Tuning a minibinder against a glutamine amidotransferase domain

The starting design was a 77-residue minibinder set against a glutamine amidotransferase domain-containing protein from Pseudomonadota.

Target: MGICLGAQLIATTLGGEVYQGHVKEIGWSRLTITSQGLASPLKHLEHVHVLHWHGDTFDLPESSKRLAGSIYYPNQAFAVGLNILALQFHVEVDPKSLERWLIGHATELNQAKIDILKLRQENVLYGQALLDKAKLLLRDWLNQLIPV

Starting design: QKKKRLYFVIPSKKYSKKAKEVVERFLEKNNKKSDKKDKPVVIVFDPDFDVDDFIDWIKKVLDDDDVEIEVIRVNDQ

The predicted pose of the binder on its target:
């Protein structure tokens, strides 16, 4: 599994191109999950907001399955078989730790004209639900790798 | 009996050449002729990720004392 930068590393290692996208995607939004995404552990994310924080995107590796897109980018998640899962968005966000991210990236947020107060408010609204569903996603993914 | 081993890869920076090499090595192991349970289970995170809380959570979710987690912090100098 790769998350955000980890997804980009998997994509380029498998022969996909990683490149700068047309917009910085920073904030909370829902995914557009594909039919293959609904047949995968990503089904748990169908009704939650995920945290986007990226300016680069990727082309899909050959033999991969597209699982999700966003408003700005069609390629937000892919799988290769059962063992490889790549997520361009964040599911690992601890609602308590988001404040450290806001402080550590304040220059980037200001340059992108991101409303930091809105990010904090939306974290209160969406963060726990994402964390709860991410646990189910991770459990299902690990169970398909680790035979029962 | 057998411990299930999870590898957490933490890159030092966004464009880490060494992190890519680590990922490539794990992908080669995934392609070998072997039993599915012999394949490495790898999660690749962002450089700033606090892995300790995630380790605590994953052990609770799996409810399995036989899970061994190895954290690989990639150093590009």
């Amino acid at each position: 599994m790769g998350i955000c930068l980890g997804a980009q590393l998997i994509a380029t290692t498998l022969g996909g191109e990683v490149y700068q996208g047309h917009v910085k995607e920073i904030g909370w939004s829902r995914l557009t999950i594909t039919s293959q995404g609904l047949a995968s552990p990503l089904k748990h994310l169908e009704h939650v907001h995920v945290l986007h924080w990226h300016g680069d995107t990727f082309d899909l590796p050959e033999s991969s399955k597209r699982l999700a897109g966003s408003i700005y980018y069609p390629n937000q998640a892919f799988a290769v078989g059962l063992n490889i899962l790549a997520l361009q968005f964040h599911v690992e966000v601890d609602p308590k730790s988001l404040e450290r991210w806001l402080i550590g990236h304040a220059t980037e947020l200001n340059q992108a004209k991101i409303d930091i107060l809105k990010l904090r408010q939306e974290n209160v609204l969406y963060g726990q639900a994402l964390l709860d569903k991410a646990k189910l996603l991770l459990r299902d993914w690990l169970n398909q790798l680790i035979p029962v | 009996q057998k411990k299930k081993r999870l590898y957490f890869v933490i890159p030092s920076k966004k464009y880490s050449k060494k992190a890519k090499e680590v990922v490539e090595r794990f992908l080669e192991k995934n392609n070998k002729k072997s039993d599915k349970k012999d394949k490495p289970v790898v999660i690749v995170f962002d450089p700033d990720f606090d892995v300790d809380d995630f380790i605590d959570w994953i052990k609770k979710v799996l409810d399995d004392d036989d899970v061994e987690i190895e954290v690989i912090r990639v150093n590009d100098q």

The binder's second strand paired with the target's first, V42 and V44 making backbone hydrogen bonds to target M1 and I3. On one side, the binder's first helix lay across target T12, T13, L14 and I84. On the other, its second helix covered target K135, L138, R139 and L142, while the loop leading into that helix passed target L5, E92 and R100.

All structures and binding effects here were computed from models, not measured. Each mutant was compared with the parent sequence, meaning the best design up to that point.

The F49I mutant was predicted to bind more tightly than the starting design. Both the phenylalanine and the isoleucine rested against target E92, so the contacts do not explain the gain, though a compact, branched side chain may have fitted the loop more easily. I49 entered the parent sequence.

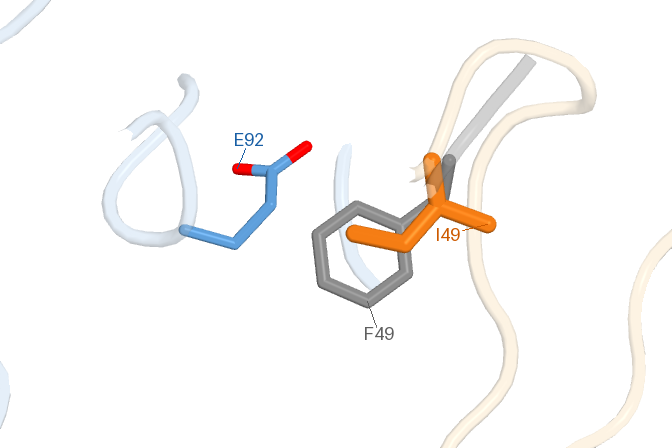
F49I beside target E92, with the old side chain in gray, the new one in orange and target residues in blue. Throughout, dashed lines are the polar contacts of just the one model drawn; some don't hold up in repeat predictions, and the text doesn't count them.

I49E seemed to hurt predicted binding. A nonpolar contact with target E92 gave way to two negative charges close together, and binder P11, V23 and I43 each lost a contact. Repulsion was the likely cause, and I49 stayed.

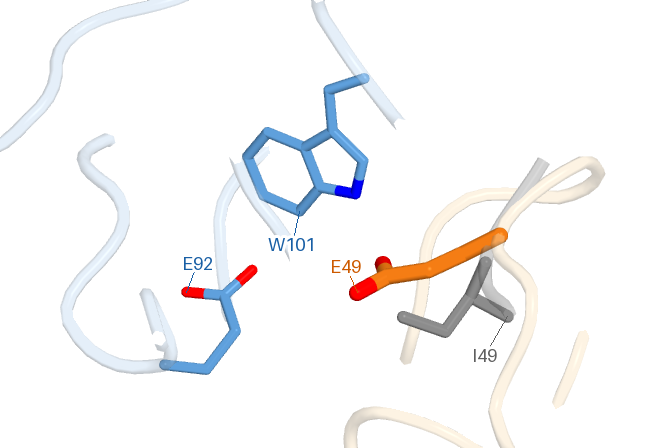
I49E near target E92 and W101, with the old binder laid onto the new pose.

Following K20V, D46A, D48P and I58V, the modelled complex was far less stable. Binder D46 had touched target C4 and hydrogen-bonded to the backbone of L5, while alanine made no lasting contact. P48 leaned on target W101 but gave up the hydrogen bond to H105. V20 only grazed the target, and V58 still met target L138. Losing two polar anchors plausibly mattered, but no swap was isolated, and all were dropped.

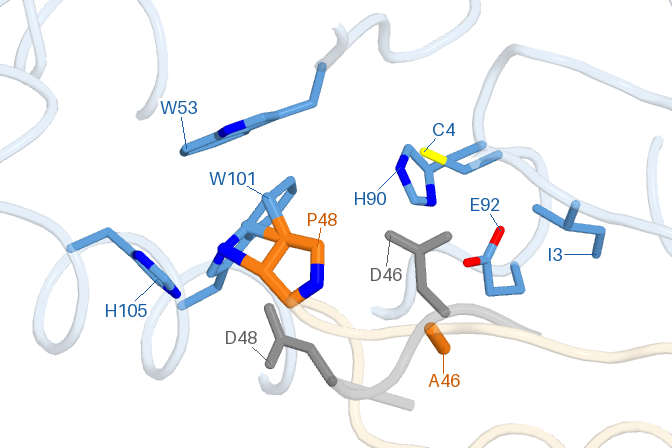
D46A and D48P with target I3, C4, H90, E92, W101 and H105.

The K60E mutant was predicted to bind more tightly than the parent sequence. The binder's lysine, on the second helix, had found no regular partner, whereas glutamate lay against target K135 and formed a salt bridge with it. Turning a like charge into an opposite one probably outweighed the loss of a salt bridge between binder D53 and target R100. E60 was carried forward.

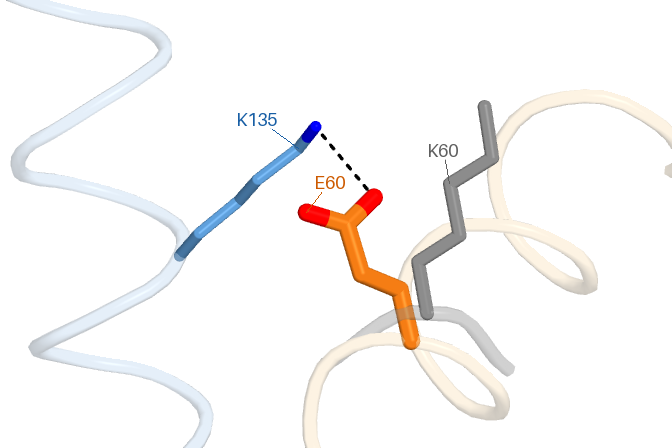
K60E beside target K135.

P47D looked neutral for predicted binding. The loop proline had touched target L5, and aspartate made no consistent contact, suggesting that this touch contributed little. The parent sequence kept P47.

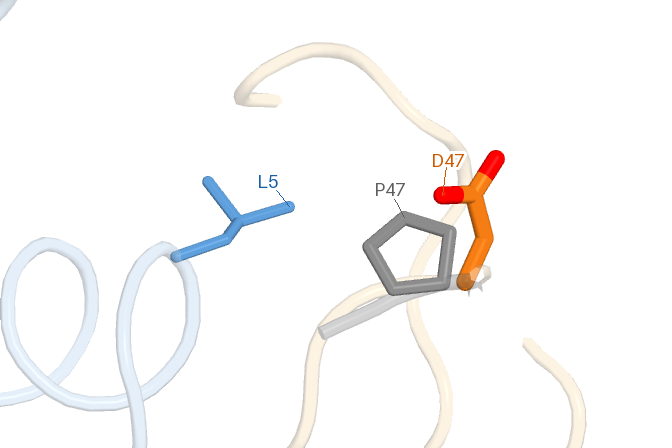
P47D near target L5.

With V23A, V41E, P47A and F54Y, the computed complex was much less stable. The binder shifted, and its V42 lost the backbone bond to target M1. E41 abandoned target W141 and L145, a greasy patch ill suited to a charge. A23 traded target I10 for L9, A47 still touched target L5, and Y54 hydrogen-bonded to target E92 but left L138. Disruption of the strand was a plausible cause, though unproven among four swaps. None was kept.

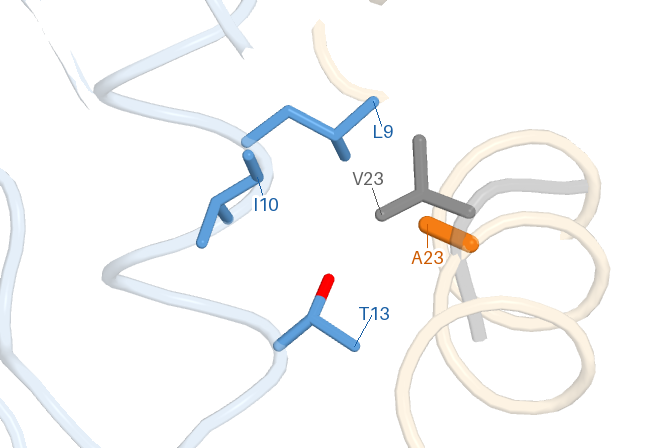
V23A with target L9, I10 and T13.

The mutant carrying S12G, E24D, N30L and I58V was predicted to bind more tightly than the parent sequence. On the first helix, L30 exchanged a hydrogen bond to target N83 for contact with both N83 and I84, the latter a natural partner for leucine. V58 met target L142 instead of L138, D24 stayed against target T13, and G12 just brushed target L5. Binder D46 also gained a backbone bond to target I3, extending the strand pairing. The credit could not be divided, and all four swaps were carried forward.

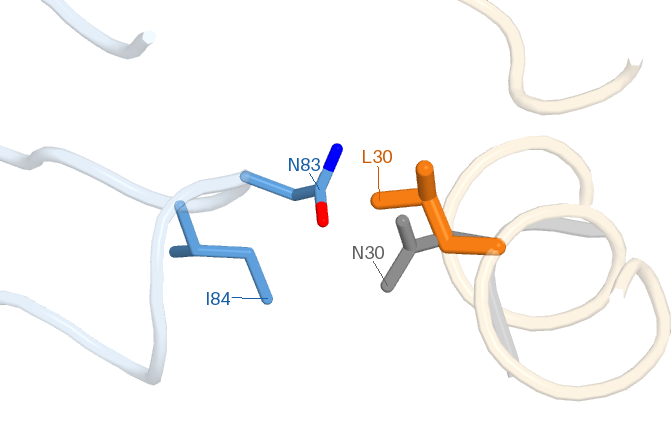
N30L with target N83 and I84.

A19L, V42A, I43F and D46W together appeared to hurt binding in the model. F43 additionally reached target L138, and W46 reached target W101 but lost the backbone bond to I3. L19 kept its contact with target L9, and A42 its bond to target M1. Binder Y15 and K20 both left target T12. The bulkier side chains may have cost the binder its close seating, and the set was discarded.

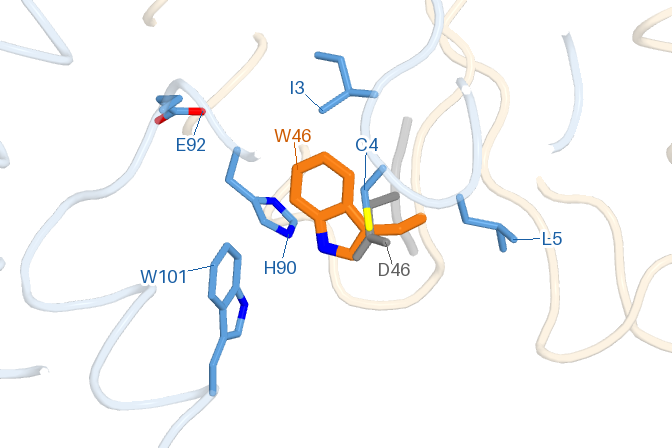
D46W among target I3, C4, L5, H90, E92 and W101.

After V42P, the predicted complex was less stable. A backbone bond to target M1 survived, but binder L30 lost target N83 and I84. Proline lacks an amide hydrogen and restricts the backbone, so it may have distorted the strand enough to move the neighboring helix. V42 remained.

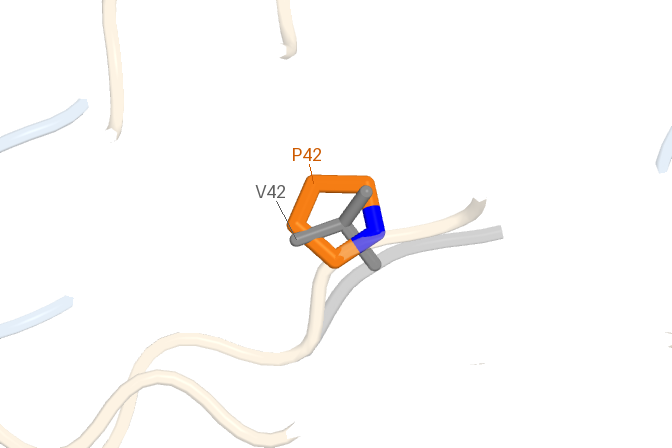
V42P, with no target residue close enough to be drawn.

The K39V mutant was predicted to bind less tightly than the parent sequence. The loop lysine had only skimmed target N83, and valine had no persistent partner, which explains little. The effect may have been indirect, since binder K36 lost its hydrogen bond to the backbone of target Q144, and binder V58 and L62 lost nonpolar contacts. K39 was retained.

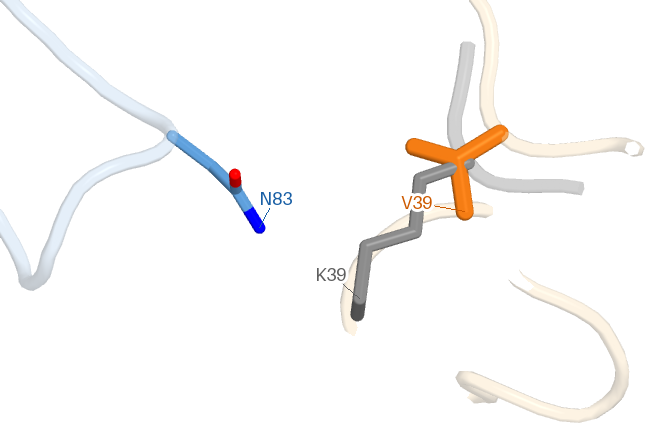
K39V near target N83.

I43V also seemed to hurt predicted binding. Both side chains reached from the pairing strand to target M1 and W141, but valine is one carbon shorter and may have filled that hydrophobic space less well. Farther away, binder D48 lost its hydrogen bond to target H105. I43 stayed.

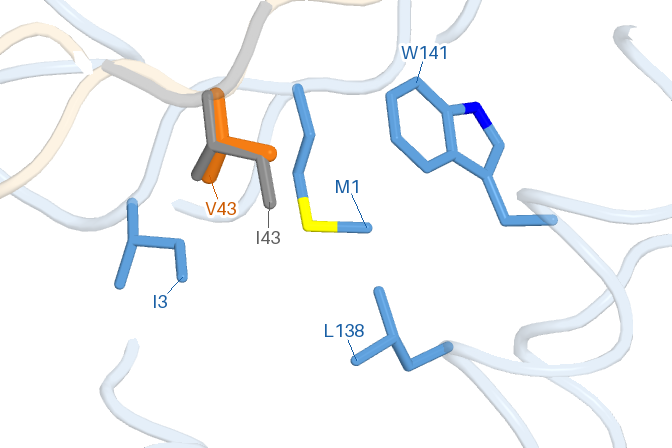
I43V with target M1, I3, L138 and W141.

Following L6R, K36Y, I49V and E60D, the modelled complex was far less stable. Y36 touched target P147 but surrendered the lysine's contact with L145 and its bond to the Q144 backbone. D60 kept the salt bridge to target K135 without lying against it. R6 lost a faint contact with target L142 and I146, while V49 still met target E92. Several small losses may have added up, and the parent sequence was unchanged.

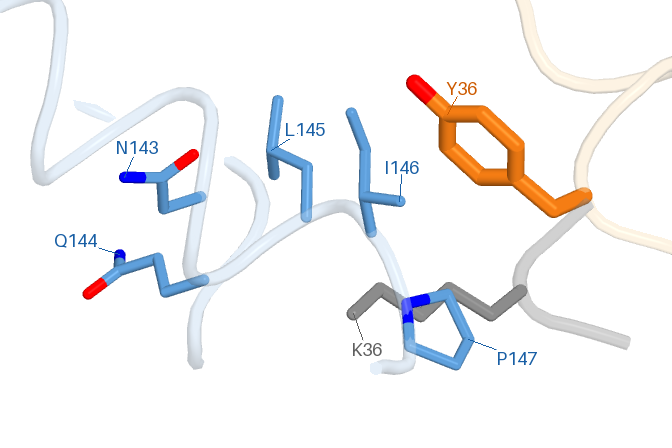
K36Y beside target N143, Q144, L145, I146 and P147.

The mutant with K2I, D48E, F54A and V58L was predicted to bind less tightly than the parent sequence. Binder F54 had spanned target E92 and L138, and alanine held neither. L58 made only glancing contacts where valine had sat against target L142. E48 preserved the hydrogen bond to target H105, and position 2 stayed clear of the target. A hollowed-out face on the second helix could explain the result, and the swaps were dropped.

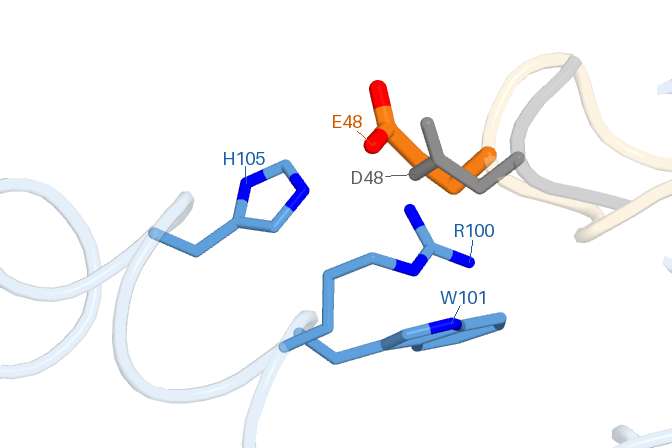
D48E with target R100, W101 and H105.

K2R, Y15R and W57M together seemed to help predicted binding. Binder Y15 had rested on target L9 and T12. Arginine ran along target L5, Q8, L9 and V18, hydrogen-bonded to Q8 and formed a salt bridge with D56, a good use of its long stem and charged tip. M57 covered less than tryptophan had, meeting only target K135 and L138, and R2 made no contact. R15 offered the most evident explanation, although it was not tested alone. All three joined the parent sequence.

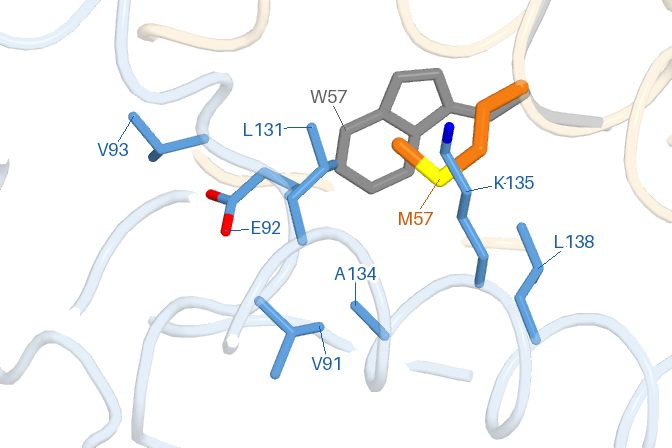
W57M with target V91, E92, L131, K135 and L138.

With R15Y, V41I and F45A, the computed complex was less stable. The restored tyrosine hydrogen-bonded to target Q8 but lost the salt bridge to D56 and the contacts with L5 and L9. A45 scarcely reached target I3, and neighboring binder D46 lost its backbone bond there, while I41 added target I146. This fitted a useful role for R15, but F45A could equally have contributed. None was kept.

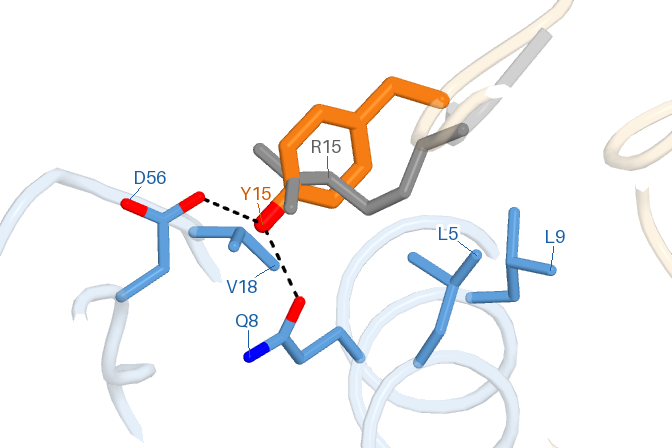
R15Y among target L5, Q8, L9, V18 and D56.

The mutant carrying K20V, F45M, D46A and D63K was predicted to bind less tightly than the parent sequence. M45 and A46 only brushed target I3, and the aspartate's backbone bond to it disappeared, along with its contacts with target C4 and H90. V20 loosened from target T12, and position 63 stayed out of contact. The end of the paired strand may have frayed, and the set was rejected.

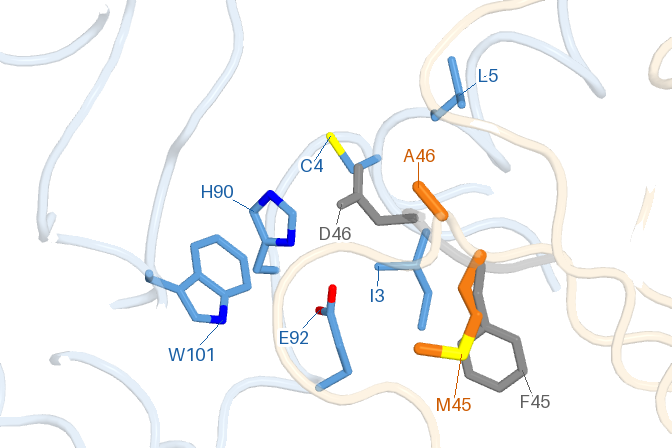
D46A and F45M with target I3, C4, L5, H90, E92 and W101.

L30K, K37R, E60D and V61F appeared to hurt binding in the model. K30 lost target I84, R37 left target P147, and the shorter D60 no longer bridged to target K135. F61 added target L142, but binder V58 lost that same contact. Several footholds thus vanished at once, so the blame could not be assigned. The parent sequence stood.

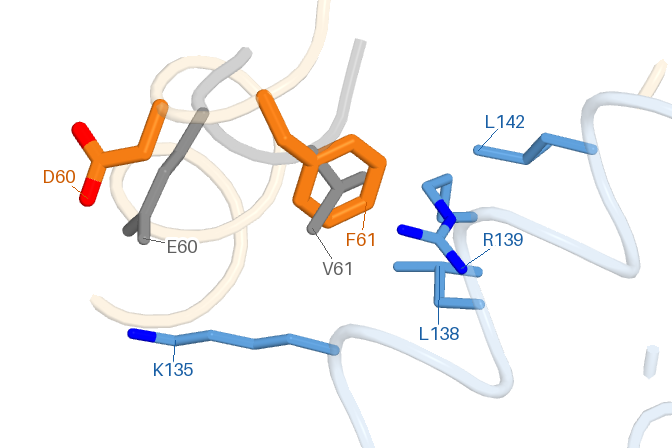
V61F and E60D with target K135, L138, R139 and L142.

Following F54M, the predicted complex was about equally stable. Methionine lost target L138 and only grazed E92, so the aromatic ring seemed dispensable when another sizable nonpolar side chain replaced it. F54 was left in place.

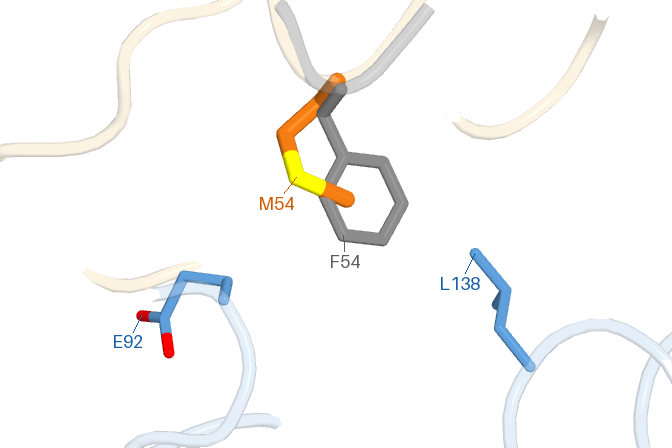
F54M near target E92 and L138.

The best design overall carried K2R, S12G, Y15R, E24D, N30L, F49I, W57M, I58V and K60E. It was predicted to bind far better than the starting design, and its interface was modelled with confidence.

Final design: QRKKRLYFVIPGKKRSKKAKEVVDRFLEKLNKKSDKKDKPVVIVFDPDIDVDDFIDMVKEVLDDDDVEIEVIRVNDQ

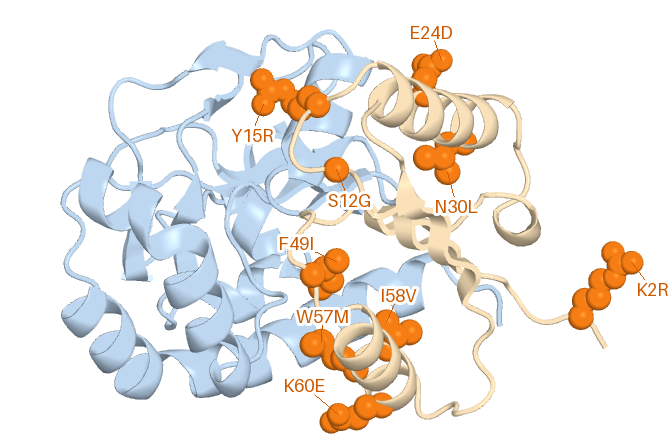
The final complex, with the target in pale blue, the binder in pale orange and side chains that differ from the start as orange spheres.

For this target, the predictions favored a binder strand paired with target M1 and I3 through the backbones of positions 42, 44 and 46. Nonpolar side chains flanked it: V41 and I43 against target W141, L27 and L30 against target I84, and M57, V58, V61 and L62 along the target helix bearing L138 and L142. Single swaps supported isoleucine at binder positions 43 and 49 and glutamate at 60, facing target K135. Combined swaps suggested, less firmly, arginine at 15 for target D56, aspartate at 46 near target C4 and H90, and lysine at 36 for the target Q144 backbone. Binder positions 47 and 54 each tolerated a substitution.

The predictions argued against an acid at binder position 49 beside target E92, proline at 42 in the pairing strand, and valine at 39 or 43. They also tended to disfavor mutants that put a charge at 41, replaced D46 or shortened E60, although those swaps never came alone.